# Edits to a minibinder against an archaeal Activator of Hsp90 ATPase homologue

The target is an archaeal Activator of Hsp90 ATPase homologue 1/2-like C-terminal domain-containing protein.

Target sequence: MAMSRPNLELVETARDRITIVADFPQLSPALLFDFWTSIDLLKKWWPPAAELQPELGGTYHFSWPKQDWHLRGKFSMFDRGKTLGFTWKWDHESIDVTRVTLLFHPMPNGGTKLTLLHEGYSKNSEAKKTRDEHIEGWTFFLRKLQEQGQEPKSLPS

Starting binder sequence: MTVKEKALEAFSQYKKGEISFKEFRDKLVDVLHEAGSIILKKDNDEETIDLAYSLSRLLSDPDGEEEMVEYFEKLAQ

A model of the two together, with the target as the first chain:
Amino acid sequence: MAMSRPNLELVETARDRITIVADFPQLSPALLFDFWTSIDLLKKWWPPAAELQPELGGTYHFSWPKQDWHLRGKFSMFDRGKTLGFTWKWDHESIDVTRVTLLFHPMPNGGTKLTLLHEGYSKNSEAKKTRDEHIEGWTFFLRKLQEQGQEPKSLPS
Amino acid sequence: MTVKEKALEAFSQYKKGEISFKEFRDKLVDVLHEAGSIILKKDNDEETIDLAYSLSRLLSDPDGEEEMVEYFEKLAQ
């Protein structure tokens, strides 16, 4: 039986929002939550540099120093292994702040089903283009996060 | 109970002074989490999806008590 890639699906929604569902069969809800809230784990799949206060009301700053890219926000929901919410603003984007909610649900095998809600896009053409770019970014980086749960096959010898 | 009914019950408790605004927010976070499980089932439940997005927006503002109350008063009609 061939091993398939974990599910990652863009759910059809209105143009002012993004819904993604993704499976992480090798990461428990608590561990997957830590990959979003621990500097050392974040650097494995997403930003090369991160500063954050991992708590309700804490701020975060993720950066890509070579590109001078900066993502900033504040944690609005912080319930380890269940719900993470944060605001979202890139320094270089002109659109207003948007909001991300992550909902973590256990799989029978001990993994996680993740629901990602990203909302708050204005209705103008710039916000629509930015939303489409965020979909591309989410798809790319969530696939990298799925790889963190896939350990190399151990060969007895 | 539906996730809408659970949210309205929490609002009722808050309006009666039985729980604080912080406790109301905590209950709504739990409701939002439950809505996620319904979305995962792909039951084409537009009402639950719309509620989840409204809660995501409202819960993102810790100082948004007035807007939260206005939303739930309209939802309860």

All structures and binding changes are a model's predictions, not measurements.

## Step 1: Lysine 42 to serine

Changing binder lysine 42 to serine has essentially no effect on predicted binding. Lys42, in a loop, forms a salt bridge with target Glu9, whereas serine finds no lasting partner. The bridge therefore seems dispensable, and the starting design remains the running best.

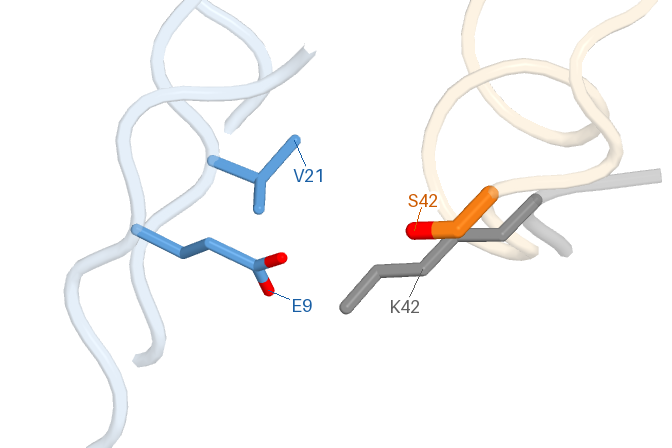
Lysine 42 (old side chain, gray) to serine (new, orange), with target Glu9 and Val21 (blue). In every panel, a dashed line is a polar contact in that particular model; only those that persist from model to model count as bonds in the text.

## Step 2: Valine 29 to threonine

Given valine 29 to threonine, the model expects improved binding. Val29, in helix 2, rests against target Met77 and Thr83, while the similarly sized but more polar threonine holds neither consistently. The contacts do not explain the gain. Thr29 is carried forward.

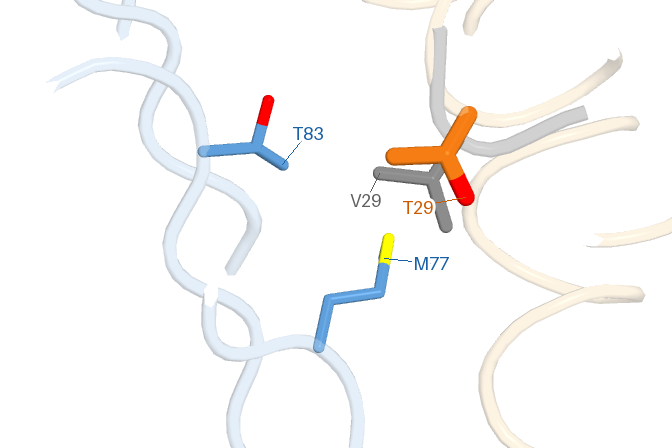
Valine 29 to threonine, with target Met77 and Thr83.

## Step 3: Tyrosine 53 to isoleucine, serine 60 to asparagine

The variant combining tyrosine 53 to isoleucine and serine 60 to asparagine looks, in the model, like a better binder than the running best. Both positions lie in helix 3. Ile53 keeps the tyrosine's packing against target Arg17, Leu117 and Glu119 but gives up hydrogen bonds to Thr19 and the Ile18 backbone.

Where Ser60 meets only target Arg99, Asn60 also lies against Ser76 and Gly85. Its longer side chain hydrogen-bonds to target Thr101 and the Phe86 backbone, and its backbone to Ser76. Nearby, binder Ser56 gains a hydrogen bond to target Glu119. This network may anchor the helix, although neither edit is tested alone. Both are kept.

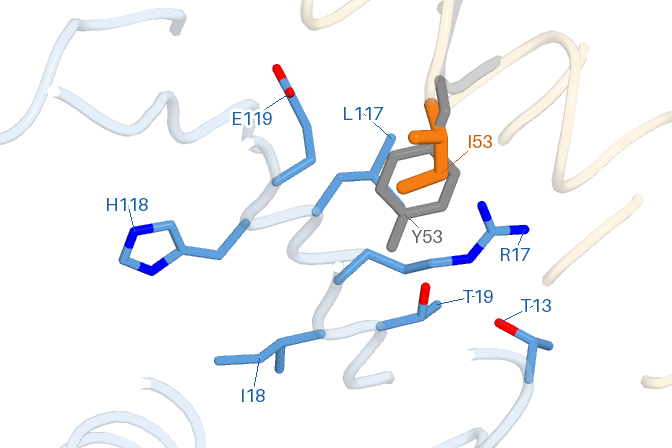
Tyrosine 53 to isoleucine, with target residues including Arg17, Thr19, Leu117 and Glu119.

## Step 4: Histidine 33 to alanine

Against the running best, the histidine 33 to alanine variant is predicted to bind more weakly. His33, in helix 2, fits against target Lys82 and His105 and hydrogen-bonds to the Lys82 and Phe104 backbones. Alanine retains only the bond from its own backbone to target His105, suggesting that the ring supplies useful shape and polarity. His33 stays.

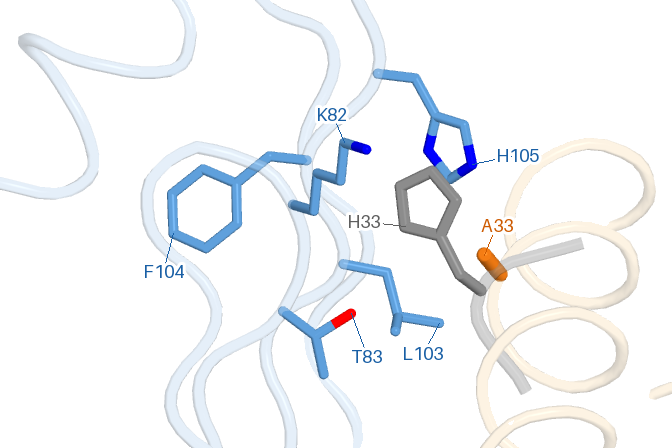
Histidine 33 to alanine, with target residues including Lys82, Phe104 and His105.

## Step 5: Isoleucine 53 to arginine

After isoleucine 53 to arginine, predicted binding is reduced. Arginine forms a salt bridge with target Glu12 but loses the packing against Leu117 and Glu119 and brings a positive charge beside Arg17. Repulsion and poorer fit probably outweigh the new bridge, and the edit is dropped.

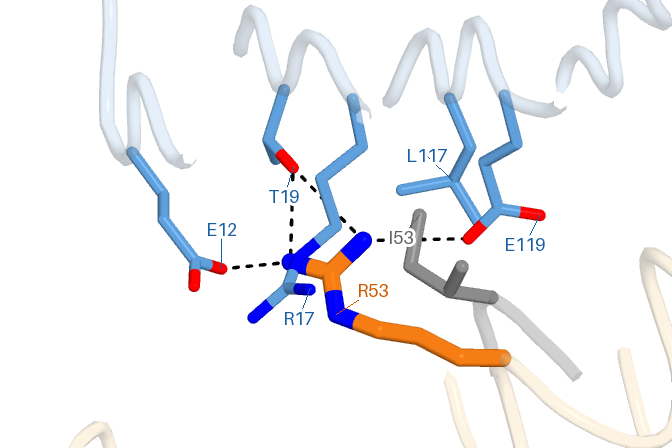
Isoleucine 53 to arginine, with target residues including Glu12, Arg17 and Leu117.

## Step 6: Glycine 36 to tyrosine, isoleucine 53 to aspartate

Together, glycine 36 to tyrosine and isoleucine 53 to aspartate leave predicted binding about the same. Gly36, in helix 2, only grazes the target, whereas tyrosine covers target Leu103, Thr115 and Leu117. Asp53 trades the isoleucine's packing for a salt bridge with target Arg17. A gain and a loss may cancel, or both edits may be neutral. Neither is kept.

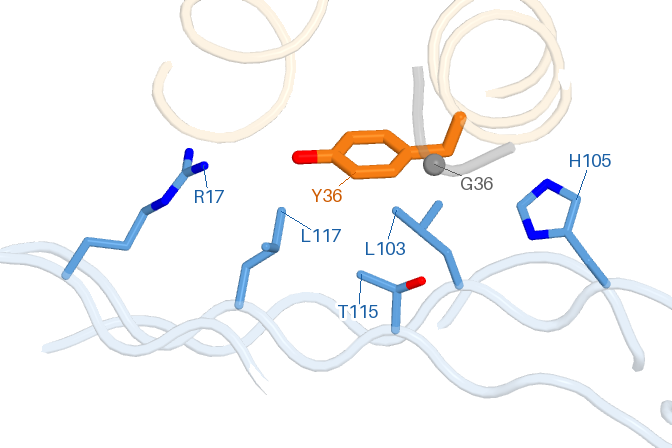
Glycine 36 to tyrosine, with target residues including Leu103, Thr115 and Leu117.

## Step 7: Leucine 59 to valine

Given leucine 59 to valine, the model expects greatly diminished binding. Either residue touches target Met77, but in the variant binder Ile53 loses target Leu117 and Glu119, and binder Asp50 loses its salt bridge to target Arg17. Valine is shorter and less suited to helices, so it may unseat helix 3. Leu59 stays.

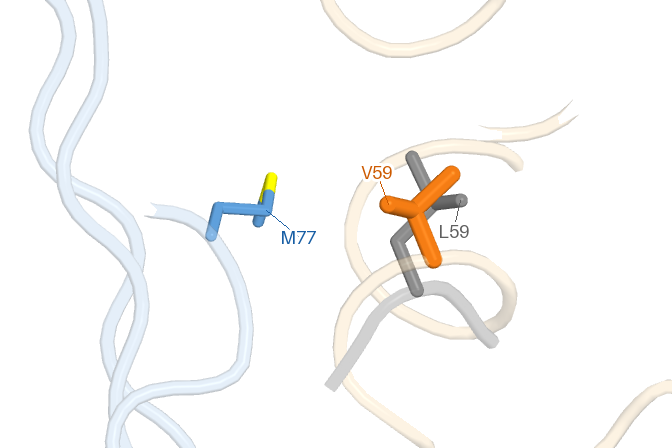
Leucine 59 to valine, with target Met77.

## Step 8: Aspartate 30 to asparagine, isoleucine 39 to threonine

With aspartate 30 to asparagine and isoleucine 39 to threonine, the modelled variant looks like a worse binder than the running best. Both are in helix 2. Position 30 remains in marginal contact with target Lys82, while Thr39 loses the isoleucine's light touch on target Thr19, Val21 and Thr115. Neighbouring binder Leu40 also parts from target His105 and Lys113. This end of the helix may loosen, though either edit could be responsible. Both are dropped.

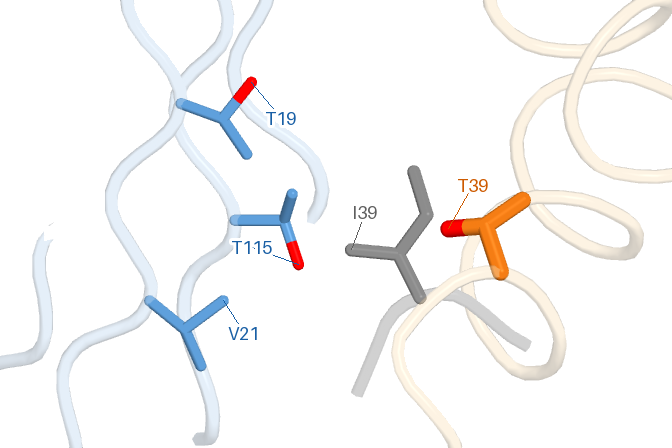
Isoleucine 39 to threonine, with target Thr19, Val21 and Thr115.

## Step 9: Serine 56 to glutamine

Compared with the running best, the serine 56 to glutamine variant is predicted to bind far more weakly. Ser56, in helix 3, hydrogen-bonds to target Thr101 and Glu119. Glutamine adds packing against target Thr101 and Leu117 but loses the Glu119 bond, and the binder's salt bridges to target Glu9 and Arg17 disappear. The longer side chain may wedge the surfaces apart. It is not kept.

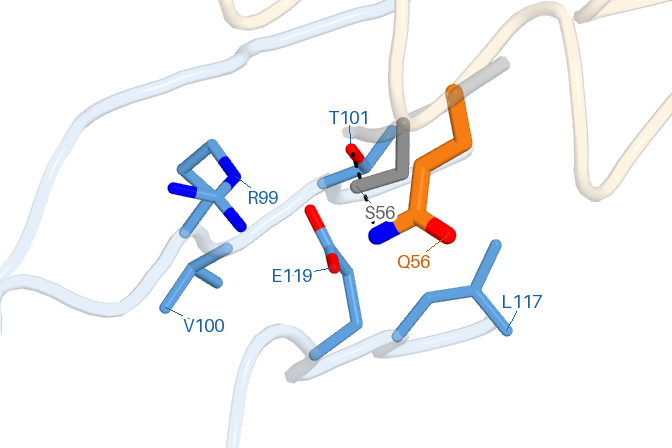
Serine 56 to glutamine, with target residues including Thr101, Leu117 and Glu119.

## Step 10: Serine 56 to lysine

After serine 56 to lysine, computed binding is reduced. Lysine lies across target Thr101, Leu117 and Glu119 without the serine's hydrogen bonds, and forms no salt bridge with Glu119 despite its opposite charge. As with glutamine, size is a plausible cause. Ser56 stays.

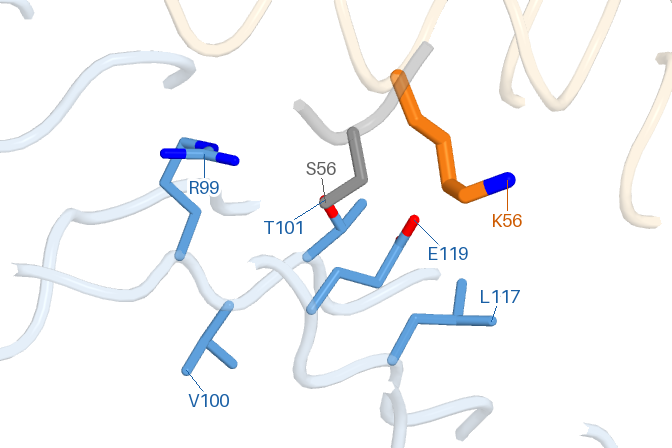
Serine 56 to lysine, with target residues including Thr101, Leu117 and Glu119.

## Step 11: Isoleucine 49 to tyrosine

Changing isoleucine 49 to tyrosine has no clear effect on predicted binding. This helix 3 position exchanges contact with target Thr13 for packing against Arg17 and Thr19 and a hydrogen bond to Thr19, while binder Ile53 loses target Glu119. The trade appears even, and the edit is not kept.

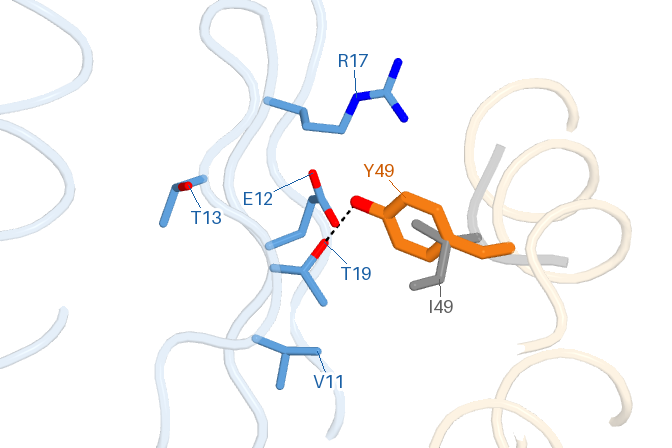
Isoleucine 49 to tyrosine, with target residues including Thr13, Arg17 and Thr19.

## Step 12: Glycine 36 to aspartate, asparagine 60 to leucine

Given glycine 36 to aspartate and asparagine 60 to leucine, the model expects sharply diminished binding. It cannot place the variant reliably, so the new contacts are unknown. Leucine cannot make the asparagine's side-chain hydrogen bonds, and aspartate would put a charge near hydrophobic target Leu103. Either could account for the loss, and both are dropped.

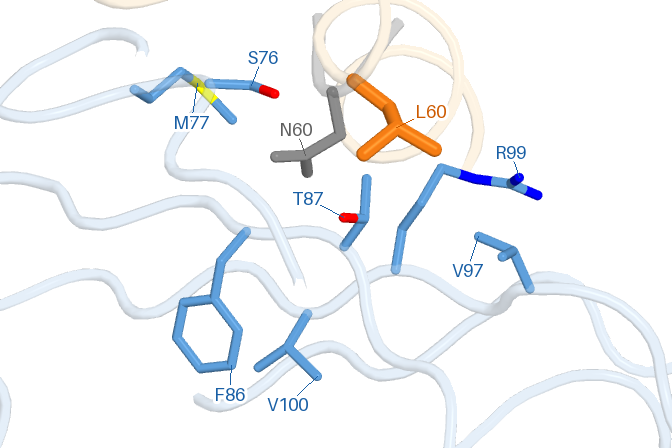
Asparagine 60 to leucine, with the variant overlaid on the earlier pose near target Ser76, Phe86 and Arg99.

## Step 13: Isoleucine 39 to aspartate, isoleucine 53 to threonine

With isoleucine 39 to aspartate and isoleucine 53 to threonine, the modelled variant looks like a worse binder than the running best. Asp39 makes no persistent contact, Thr53 retains only target Arg17, and binder Leu40 leaves target Val21, His105 and Lys113. Lost hydrophobic packing on either helix is a likely cause. Neither edit is kept.

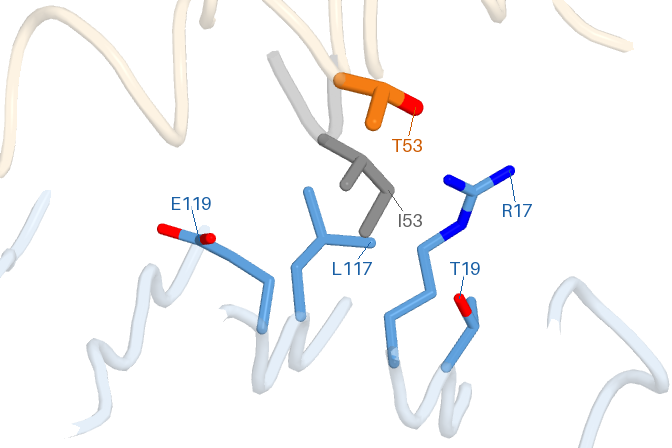
Isoleucine 53 to threonine, with target Arg17, Thr19, Leu117 and Glu119.

## Step 14: Lysine 42 to glutamine, isoleucine 53 to tyrosine

Against the running best, the variant with lysine 42 to glutamine and isoleucine 53 to tyrosine is predicted to bind more weakly. Gln42 gives up the bridge to target Glu9. Tyr53 regains its hydrogen bond to target Thr19, but both it and binder Ser56 lose target Glu119. Since losing the bridge is tolerated in step 1, the bulky tyrosine is the likelier cause, though it is not isolated. Both edits are dropped.

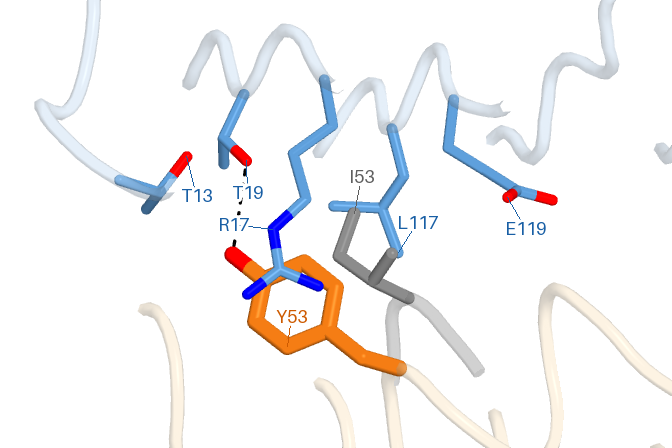
Isoleucine 53 to tyrosine, with target residues including Arg17, Thr19 and Glu119.

## Step 15: Leucine 32 to glutamate

After leucine 32 to glutamate, predicted binding is greatly reduced. Leu32, in helix 2, nestles among target Met77, Thr101 and Leu103, whereas the variant yields no trustworthy arrangement of the complex. Burying a carboxylate on this largely nonpolar patch is probably costly. Leu32 stays.

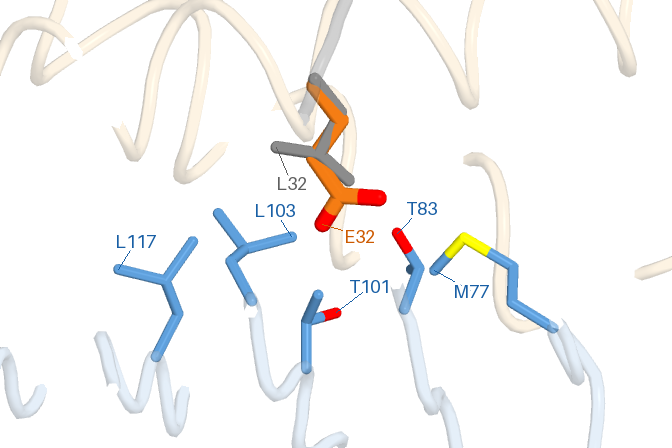
Leucine 32 to glutamate, with the variant overlaid on the earlier pose near target Met77, Thr101 and Leu103.

## Step 16: Glycine 36 to serine

Changing glycine 36 to serine weakens predicted binding. Where glycine only brushes the surface, serine touches target Leu103 and hydrogen-bonds to His105. However, helix 3 loses interactions with target Arg17 and Glu119, perhaps because the binder shifts. Simple crowding is doubtful, since the Tyr36 variant in step 6 is tolerated. Gly36 stays.

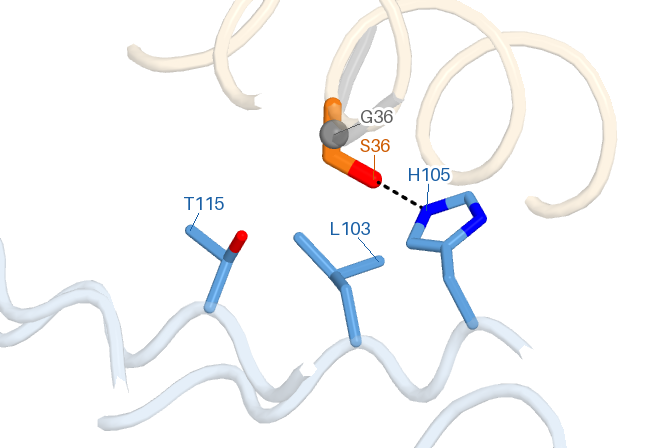
Glycine 36 to serine, with target Leu103, His105 and Thr115.

## Step 17: Aspartate 43 to leucine

Given aspartate 43 to leucine, the model expects improved binding. Asp43, in the loop, has no stable partner, whereas leucine settles against target Val11 and Val21. Covering these nonpolar side chains apparently outweighs the loss of the bridge between binder Lys42 and target Glu9. The edit is kept.

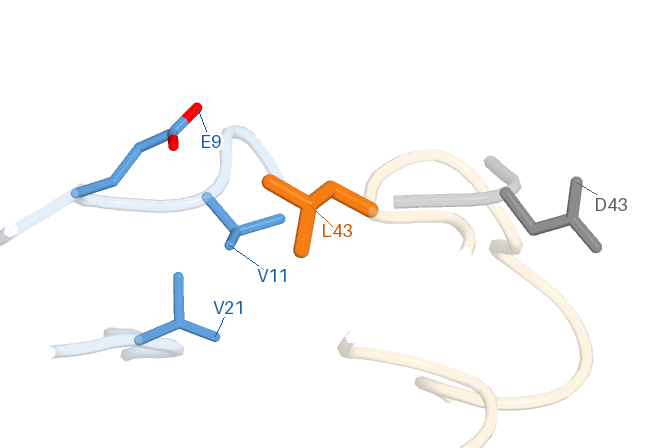
Aspartate 43 to leucine, with the old binder overlaid on the new pose near target Glu9, Val11 and Val21.

## The final design

The best design overall carries Thr29, Leu43, Ile53 and Asn60, and is predicted to bind far better than the start, with a confidently modelled interface.

Final sequence: MTVKEKALEAFSQYKKGEISFKEFRDKLTDVLHEAGSIILKKLNDEETIDLAISLSRLLNDPDGEEEMVEYFEKLAQ

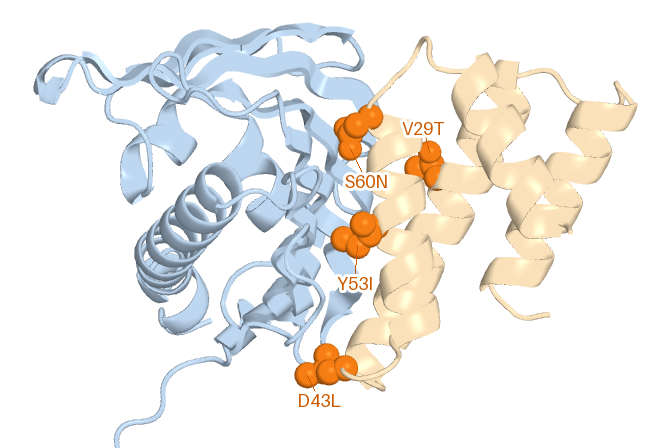
The final complex, with the target pale blue, the binder pale orange and the changed side chains as orange spheres.

## What this target wants from a binder

The predictions favor two helices and their connecting loop laid across the target's strands. The preferred hydrophobic anchors are binder Leu32 and Leu59 on target Met77, binder Leu40 and Leu43 around target Val21, and binder Ile53 on target Arg17, Leu117 and Glu119.

The favored polar residues fit closely: binder His33 and Asn60 reach the target's backbone, and the small Ser56 links target Thr101 and Glu119. Threonine is preferred over valine at binder position 29, beside target Thr83, for no evident reason.

The predictions argue most strongly against glutamate at binder position 32, valine at 59 and glutamine at 56. They also disfavor lysine at 56, alanine at 33, serine at 36 and arginine at 53, and, less certainly, polar residues at 39. Overall, they favor snug packing and well-placed hydrogen bonds over added salt bridges.